# Reading a nanobody's interface with a PIN family toxin

The starting design is a nanobody (VHH) modelled against the PIN family toxin of a bacterial toxin-antitoxin system.

Target: MKIVIDTNIWISYLLGSLLQDIDKKLILKEIKVVVSDEMLKELSEVSGRPKFKNIFTAKRIKELFSLLDSYAIVVLPSEKVDVCRDKKDNFLLEVALEGEADYLITGDEDILVLGSFHNTKIIRPKDFEAMLK

Starting nanobody: QVQLQESGGGSVQAGGSLRLSCVASGSIGIIIIMDWYRQAPGKQRELVAGIDIYGKTYYGDFVKGRFTISRDNAKNTVYLQMDSLKPEDTAVYYCAADVLLKHAELEEYWGHGTQVTVSS

Residues are numbered sequentially along each chain, not by an antibody scheme. Nothing here is measured in a lab: the structures are computed, and a model's assessment of the interface decides each outcome.

The binder's CDR1 and CDR2 loops rest on a hydrophobic patch formed by target Leu15, Phe52 and Ile55. CDR3 runs past target Asn8 and Ile11, and its Lys102 reaches a cluster of target aspartates. Binder Asp98 and Glu108 pair with target Lys51, and binder Glu105 with target Lys88.

Each variant is compared with the parent sequence, meaning the best design so far. Substitutions are always in the binder.

## 1. I33K

What happens when lysine replaces isoleucine in CDR1?

Prediction: The modelled interface deteriorates sharply. Binder Ile33 lies against target Phe52, whereas the lysine variant has no reliable placement. A positive charge probably suits neither that ring nor nearby target Lys51.

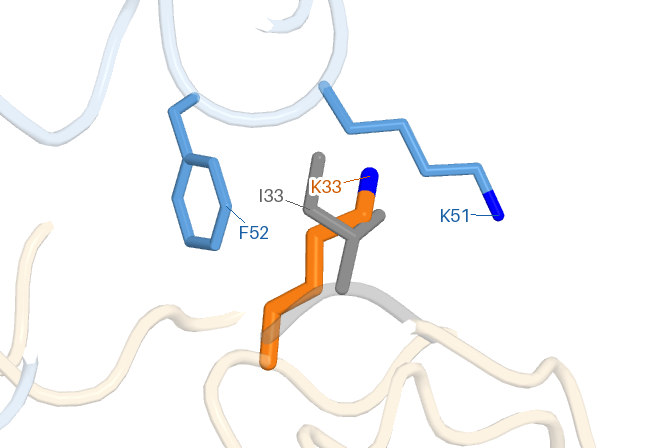
I33K beside target Lys51 and Phe52, with the old side chain gray, the new one orange and target residues blue. Here and below, any dashes link polar atoms that lie close in one sampled model; the discussion ignores those that don't recur across predictions.

## 2. I53L

How does leucine compare with its isomer in CDR2?

Prediction: The variant ranks lower. Either side chain touches target Leu15, and binder Ile33 gains contact with target Ile55, but binder Tyr54 loses its hydrogen bond to the Ile55 backbone. The altered branching may unsettle this neighbor.

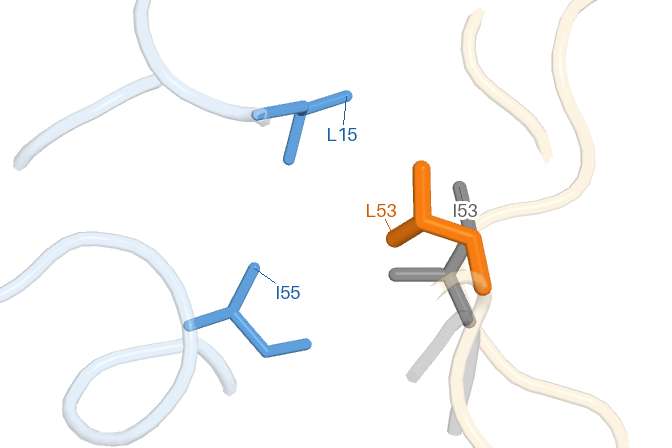
I53L with target Leu15 and Ile55.

## 3. I33T

What does threonine do at CDR1 position 33?

Prediction: It ranks far lower, and the model cannot settle on a pose. Threonine keeps isoleucine's branching but is smaller and polar. Together with the lysine result, this suggests that target Phe52 needs a hydrophobic partner here.

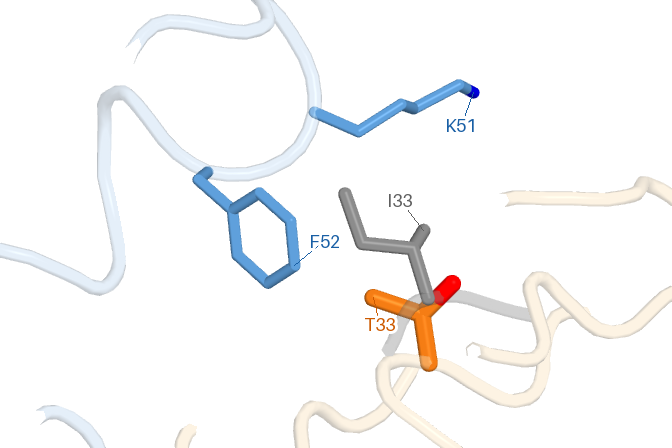
I33T with target Lys51 and Phe52.

## 4. I32F

How does an aromatic ring fare at CDR1 position 32?

Prediction: The modelled interface improves greatly. Binder Ile32 touches target Phe52 and Ile55; phenylalanine keeps these and also reaches Ile11, Leu15, Val46 and Phe56. The larger ring appears to fill a hydrophobic pocket. Binder Ile30, Ile33 and Leu100 gain packing too, and I32F joins the parent sequence.

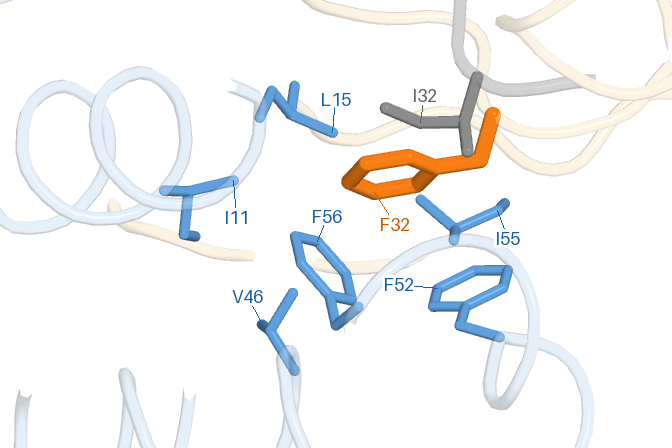
I32F among target Ile11, Leu15, Val46, Phe52, Ile55 and Phe56.

## 5. F32W, H103T, A104Y

What follows from tryptophan in CDR1 with threonine and tyrosine in CDR3?

Prediction: The variant ranks much lower, and the pose shifts. Binder Trp32 lies outside the pocket, hydrogen bonding to target Ser12 and the Asn8 backbone. Binder Thr103 keeps target Asp89 but loses Lys88, while binder Tyr104 meets target Phe91 and Leu92. Added bulk may displace the loops, though no single substitution can be blamed.

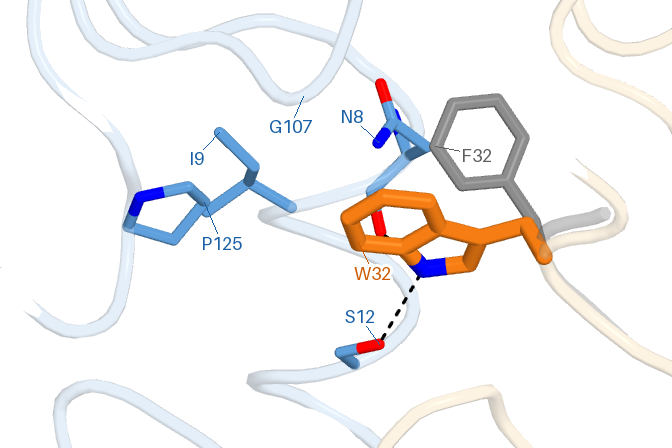
F32W with target Asn8, Ile9, Ser12 and Gly107, the old binder overlaid on the new pose.

## 6. H103W

What is the effect of tryptophan at CDR3 position 103?

Prediction: The modelled interface deteriorates severely, leaving no dependable pose. Binder His103 rests against target Lys88 and Asp89 and hydrogen bonds to the latter. Tryptophan may be too bulky to reproduce that polar fit.

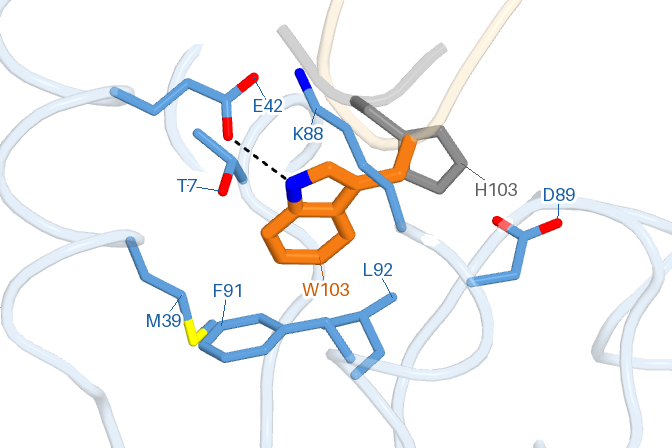
H103W near target Lys88, Asp89, Phe91 and Leu92.

## 7. F32Y, D35E, E105I

How do tyrosine and glutamate in CDR1 combine with isoleucine in CDR3?

Prediction: They rank far lower, in a shifted pose. Binder Tyr32 trades the pocket for hydrogen bonds to target Ser12 and the Asn8 backbone. Binder Glu35 preserves aspartate's salt bridge with target Lys51, but binder Ile105 can only lean on target Lys88, losing the charge pair. That loss and a hydroxyl unsuited to the pocket are both plausible causes.

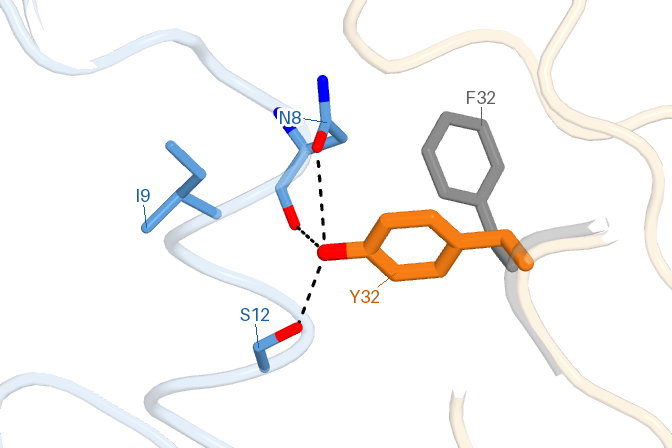
F32Y with target Asn8, Ile9 and Ser12, the old binder overlaid on the new pose.

## 8. F32Y, L100Y, E105T

What about tyrosines in CDR1 and CDR3, plus a CDR3 threonine?

Prediction: The modelled interface deteriorates greatly, with no trustworthy placement. In the parent sequence, Phe32 and Leu100 both touch target Ile11 and Val46, so tyrosines might crowd this hydrophobic area. Threonine also removes the charge facing target Lys88. These effects cannot be separated.

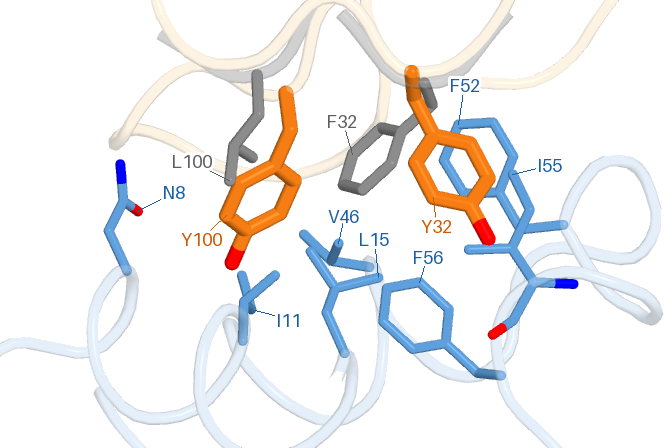
F32Y and L100Y near target Asn8, Ile11, Val46 and Phe52, the variant overlaid on the earlier pose.

## 9. F32Q, D35E, L106V

How does the binder respond to glutamine and glutamate in CDR1 with valine in CDR3?

Prediction: It ranks much lower, and its position becomes uncertain. A polar amide replacing the pocket's phenylalanine is a likely cause. However, the binder side chains facing target Lys51 (position 35) and Val46, Arg49 and Phe52 (position 106) change too.

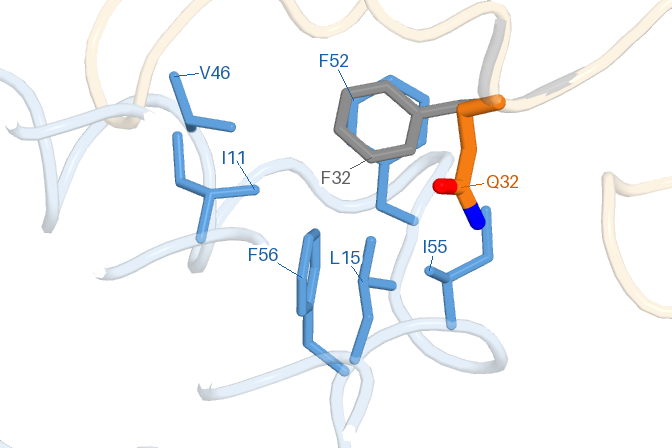
F32Q among target Ile11, Leu15, Val46, Phe52, Ile55 and Phe56, the variant overlaid on the earlier pose.

## 10. F32L, H103V, L106Q

What comes of leucine in CDR1 alongside valine and glutamine in CDR3?

Prediction: A large deterioration follows, with no convincing pose. Binder Leu32 is smaller but still hydrophobic, Val103 lacks a side chain able to hydrogen bond to target Asp89, and Gln106 brings polarity toward target Val46 and Phe52. Any of these could contribute.

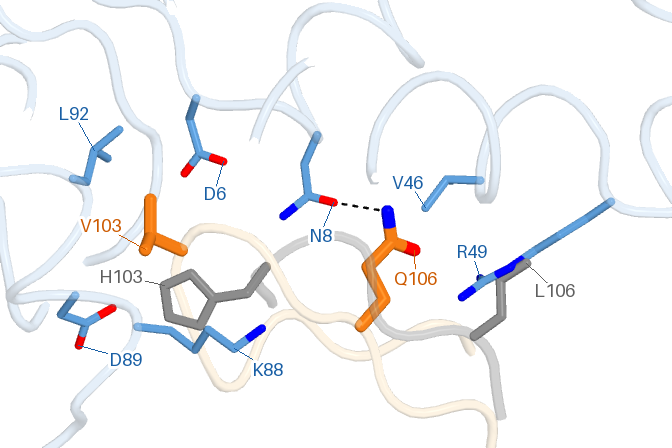
H103V and L106Q with target Val46, Arg49, Lys88 and Asp89.

## 11. I31V

What does trimming a methyl group from CDR1 position 31 do?

Prediction: The ranking is essentially unchanged. Neither isoleucine nor valine makes lasting contact with the target, which probably explains the tolerance. The parent sequence keeps Ile31.

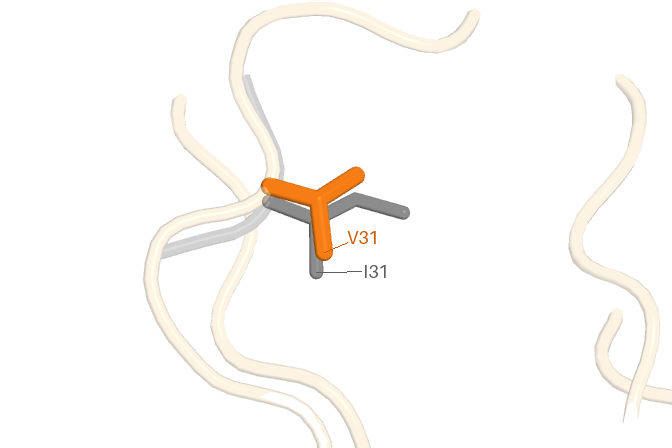
I31V, with no target residue close enough to draw.

## 12. A104P

How does proline fare at CDR3 position 104?

Prediction: The variant ranks far lower and docks differently. Binder Ala104 touches target Thr7 and Glu42, and its backbone hydrogen bonds to target Asn8. Proline keeps Glu42 but otherwise meets target Glu38, Met39 and Phe91. Its rigid ring and missing backbone NH probably prevent the original arrangement.

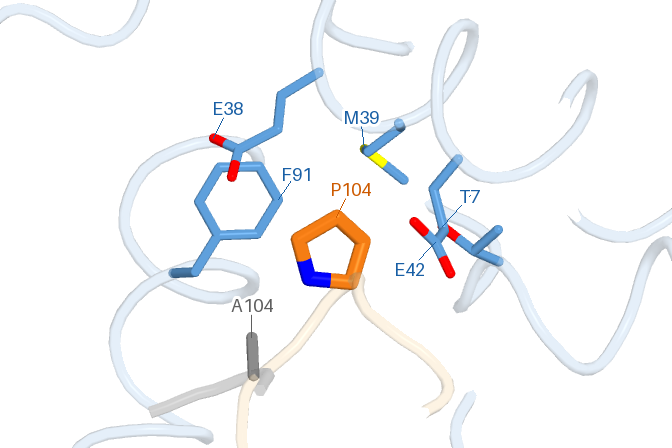
A104P with target Thr7, Glu38, Met39, Glu42 and Phe91, the old binder overlaid on the new pose.

## 13. V99I

What does adding a methyl group at CDR3 position 99 do?

Prediction: The modelled interface holds about level. Neither side chain consistently touches the target, and binder Leu106 loses contact with target Val46 at no evident cost. The parent sequence keeps Val99.

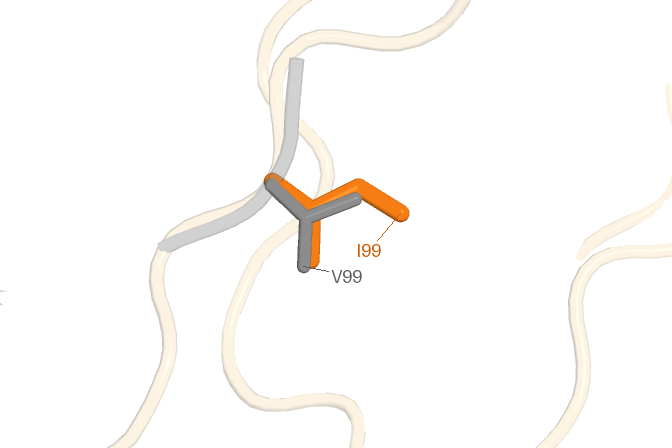
V99I, with no target residue within drawing range.

## 14. I31V, V99I, L106V

What happens when these aliphatic swaps in CDR1 and CDR3 come together?

Prediction: The modelled interface improves. Binder Val31 and Ile99 still lack steady target contacts. Binder Val106 keeps leucine's packing on target Val46, Arg49 and Phe52 and adds a backbone hydrogen bond to Arg49, although binder Phe32 and Leu100 lose Val46. Since I31V and V99I are each neutral alone, L106V is the likeliest contributor, but a joint effect remains possible. The whole set is carried forward.

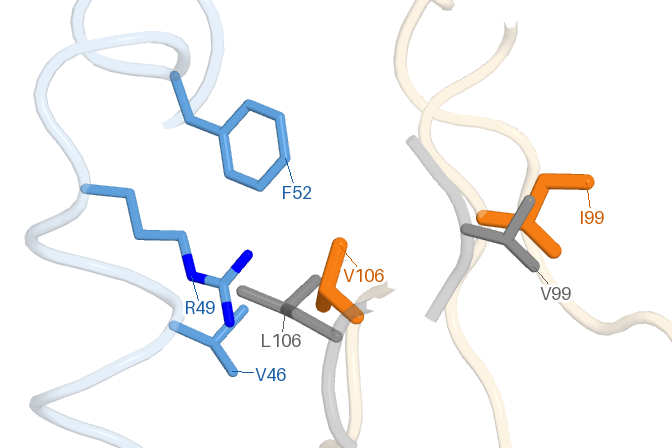
L106V and V99I, shown with target Val46, Arg49 and Phe52.

## 15. G29D

How does aspartate compare with glycine in CDR1?

Prediction: The variant ranks higher. Binder Gly29 has no steady contact, whereas aspartate rests against target Asn8 and hydrogen bonds to it. This added polar anchor seems to outweigh the loss of binder Phe32's contact with target Leu15 and binder Val106's hydrogen bond. G29D enters the parent sequence.

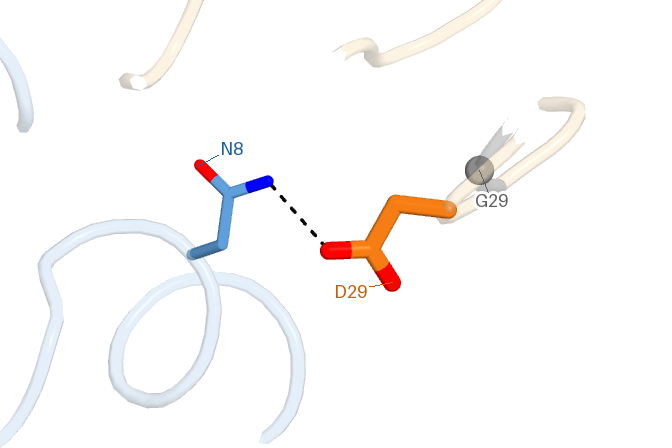
G29D with target Asn8.

## 16. L101D, E105K, E108R

What results from a new acid and two charge reversals in CDR3?

Prediction: The modelled interface deteriorates. Binder Asp101 retains the backbone hydrogen bond to target Asn8. Binder Lys105, however, loses the salt bridge to target Lys88, and binder Arg108 puts a positive charge beside target Lys51, formerly glutamate's partner. Binder Lys102 also loses its bridge to target Asp89. Mismatched charges are a reasonable explanation, though no substitution is tested alone.

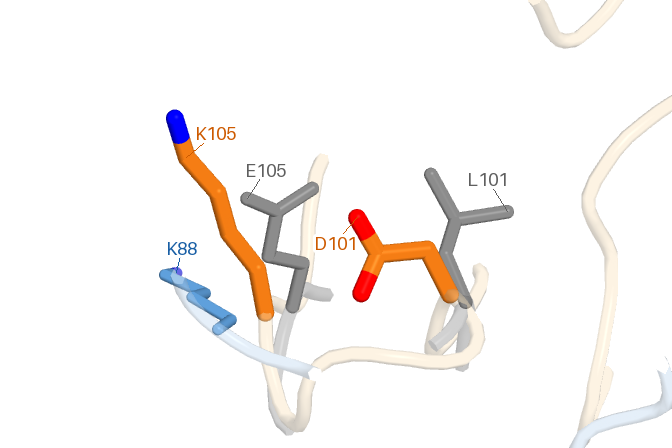
L101D and E105K with target Lys88.

## 17. F32L, Y54L, K56D

How do leucines in CDR1 and CDR2 combine with a CDR2 aspartate?

Prediction: The variant ranks about the same and is not adopted. Binder Leu32 keeps only target Phe52. Binder Leu54 touches target Ile55 without tyrosine's hydrogen bond, and binder Asp56 loses lysine's glancing contact with target Asn54. The contacts do not explain why these losses cost so little. In this combination, at least, phenylalanine is dispensable.

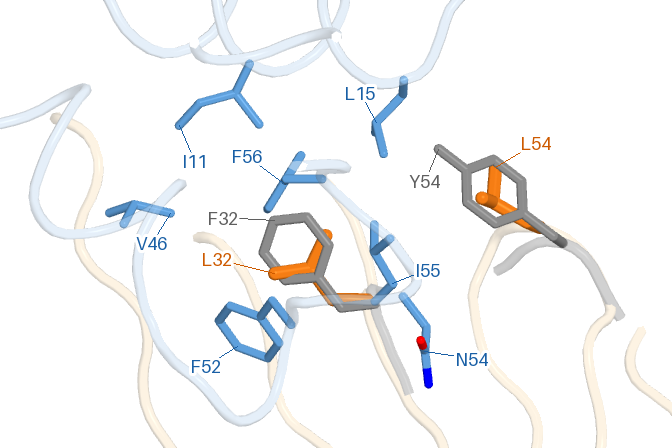
F32L and Y54L with target Ile11, Val46, Phe52, Asn54, Ile55 and Phe56.

## 18. L100N

What does asparagine do at CDR3 position 100?

Prediction: The ranking falls steeply, and the binder takes a different pose. Binder Leu100 lies against target Asn8 and Ile11; asparagine hydrogen bonds to Asn8 but loses Ile11. A snug hydrophobic fit appears to matter more here than the new bond.

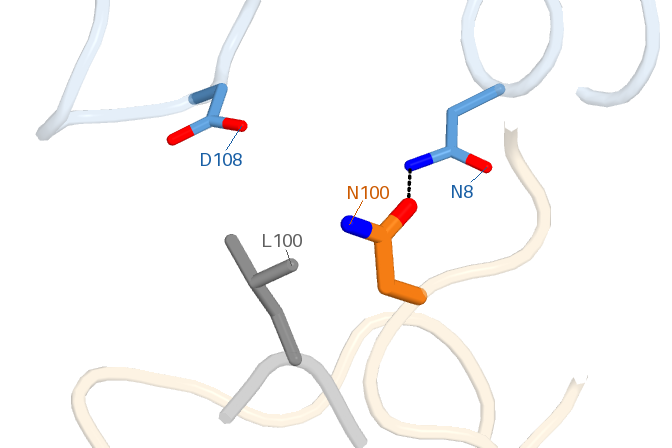
L100N with target Asn8 and Asp108, the old binder overlaid on the new pose.

## What the predictions favor

The best design is variant 15, carrying G29D, I31V, I32F, V99I and L106V. It ranks far above the start, and its interface is confidently predicted.

Final nanobody: QVQLQESGGGSVQAGGSLRLSCVASGSIDIVFIMDWYRQAPGKQRELVAGIDIYGKTYYGDFVKGRFTISRDNAKNTVYLQMDSLKPEDTAVYYCAADILLKHAEVEEYWGHGTQVTVSS

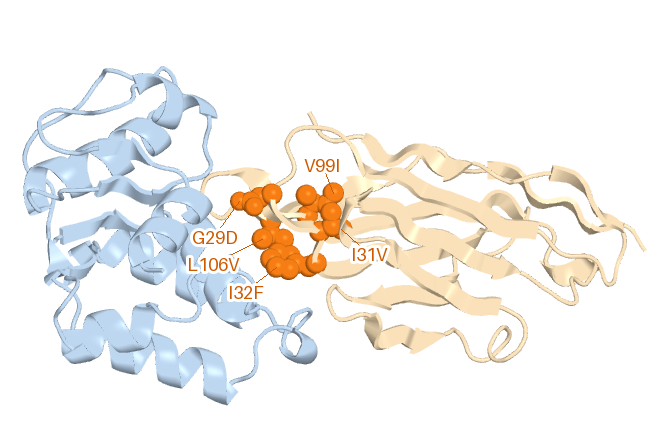
The final complex, with the target pale blue, the binder pale orange and side chains that differ from the start as orange spheres.

The predictions favor hydrophobic side chains against target Ile11, Leu15, Val46, Phe52, Ile55 and Phe56. At binder position 32, phenylalanine gives the largest gain, although leucine is tolerated in one combination. Isoleucine suits binder positions 33 and 53, leucine 100, and valine 106.

Around this core, they favor complementary polar groups. Target Asn8 takes hydrogen bonds from binder Asp29 and the backbone at 101 and 104, where alanine fits. Binder Lys102, never varied, meets target Asp89, Asp108 and Asp110, while binder His103 bonds to Asp89. Acids at binder positions 98, 105 and 108 face target Lys51 and Lys88.

The changes to avoid are polar side chains at binder positions 33 and 100, tryptophan at 103 and proline at 104. On the weaker evidence of combined substitutions, the predictions also disfavor tryptophan, tyrosine or glutamine at 32, and positive charges facing the target's lysines.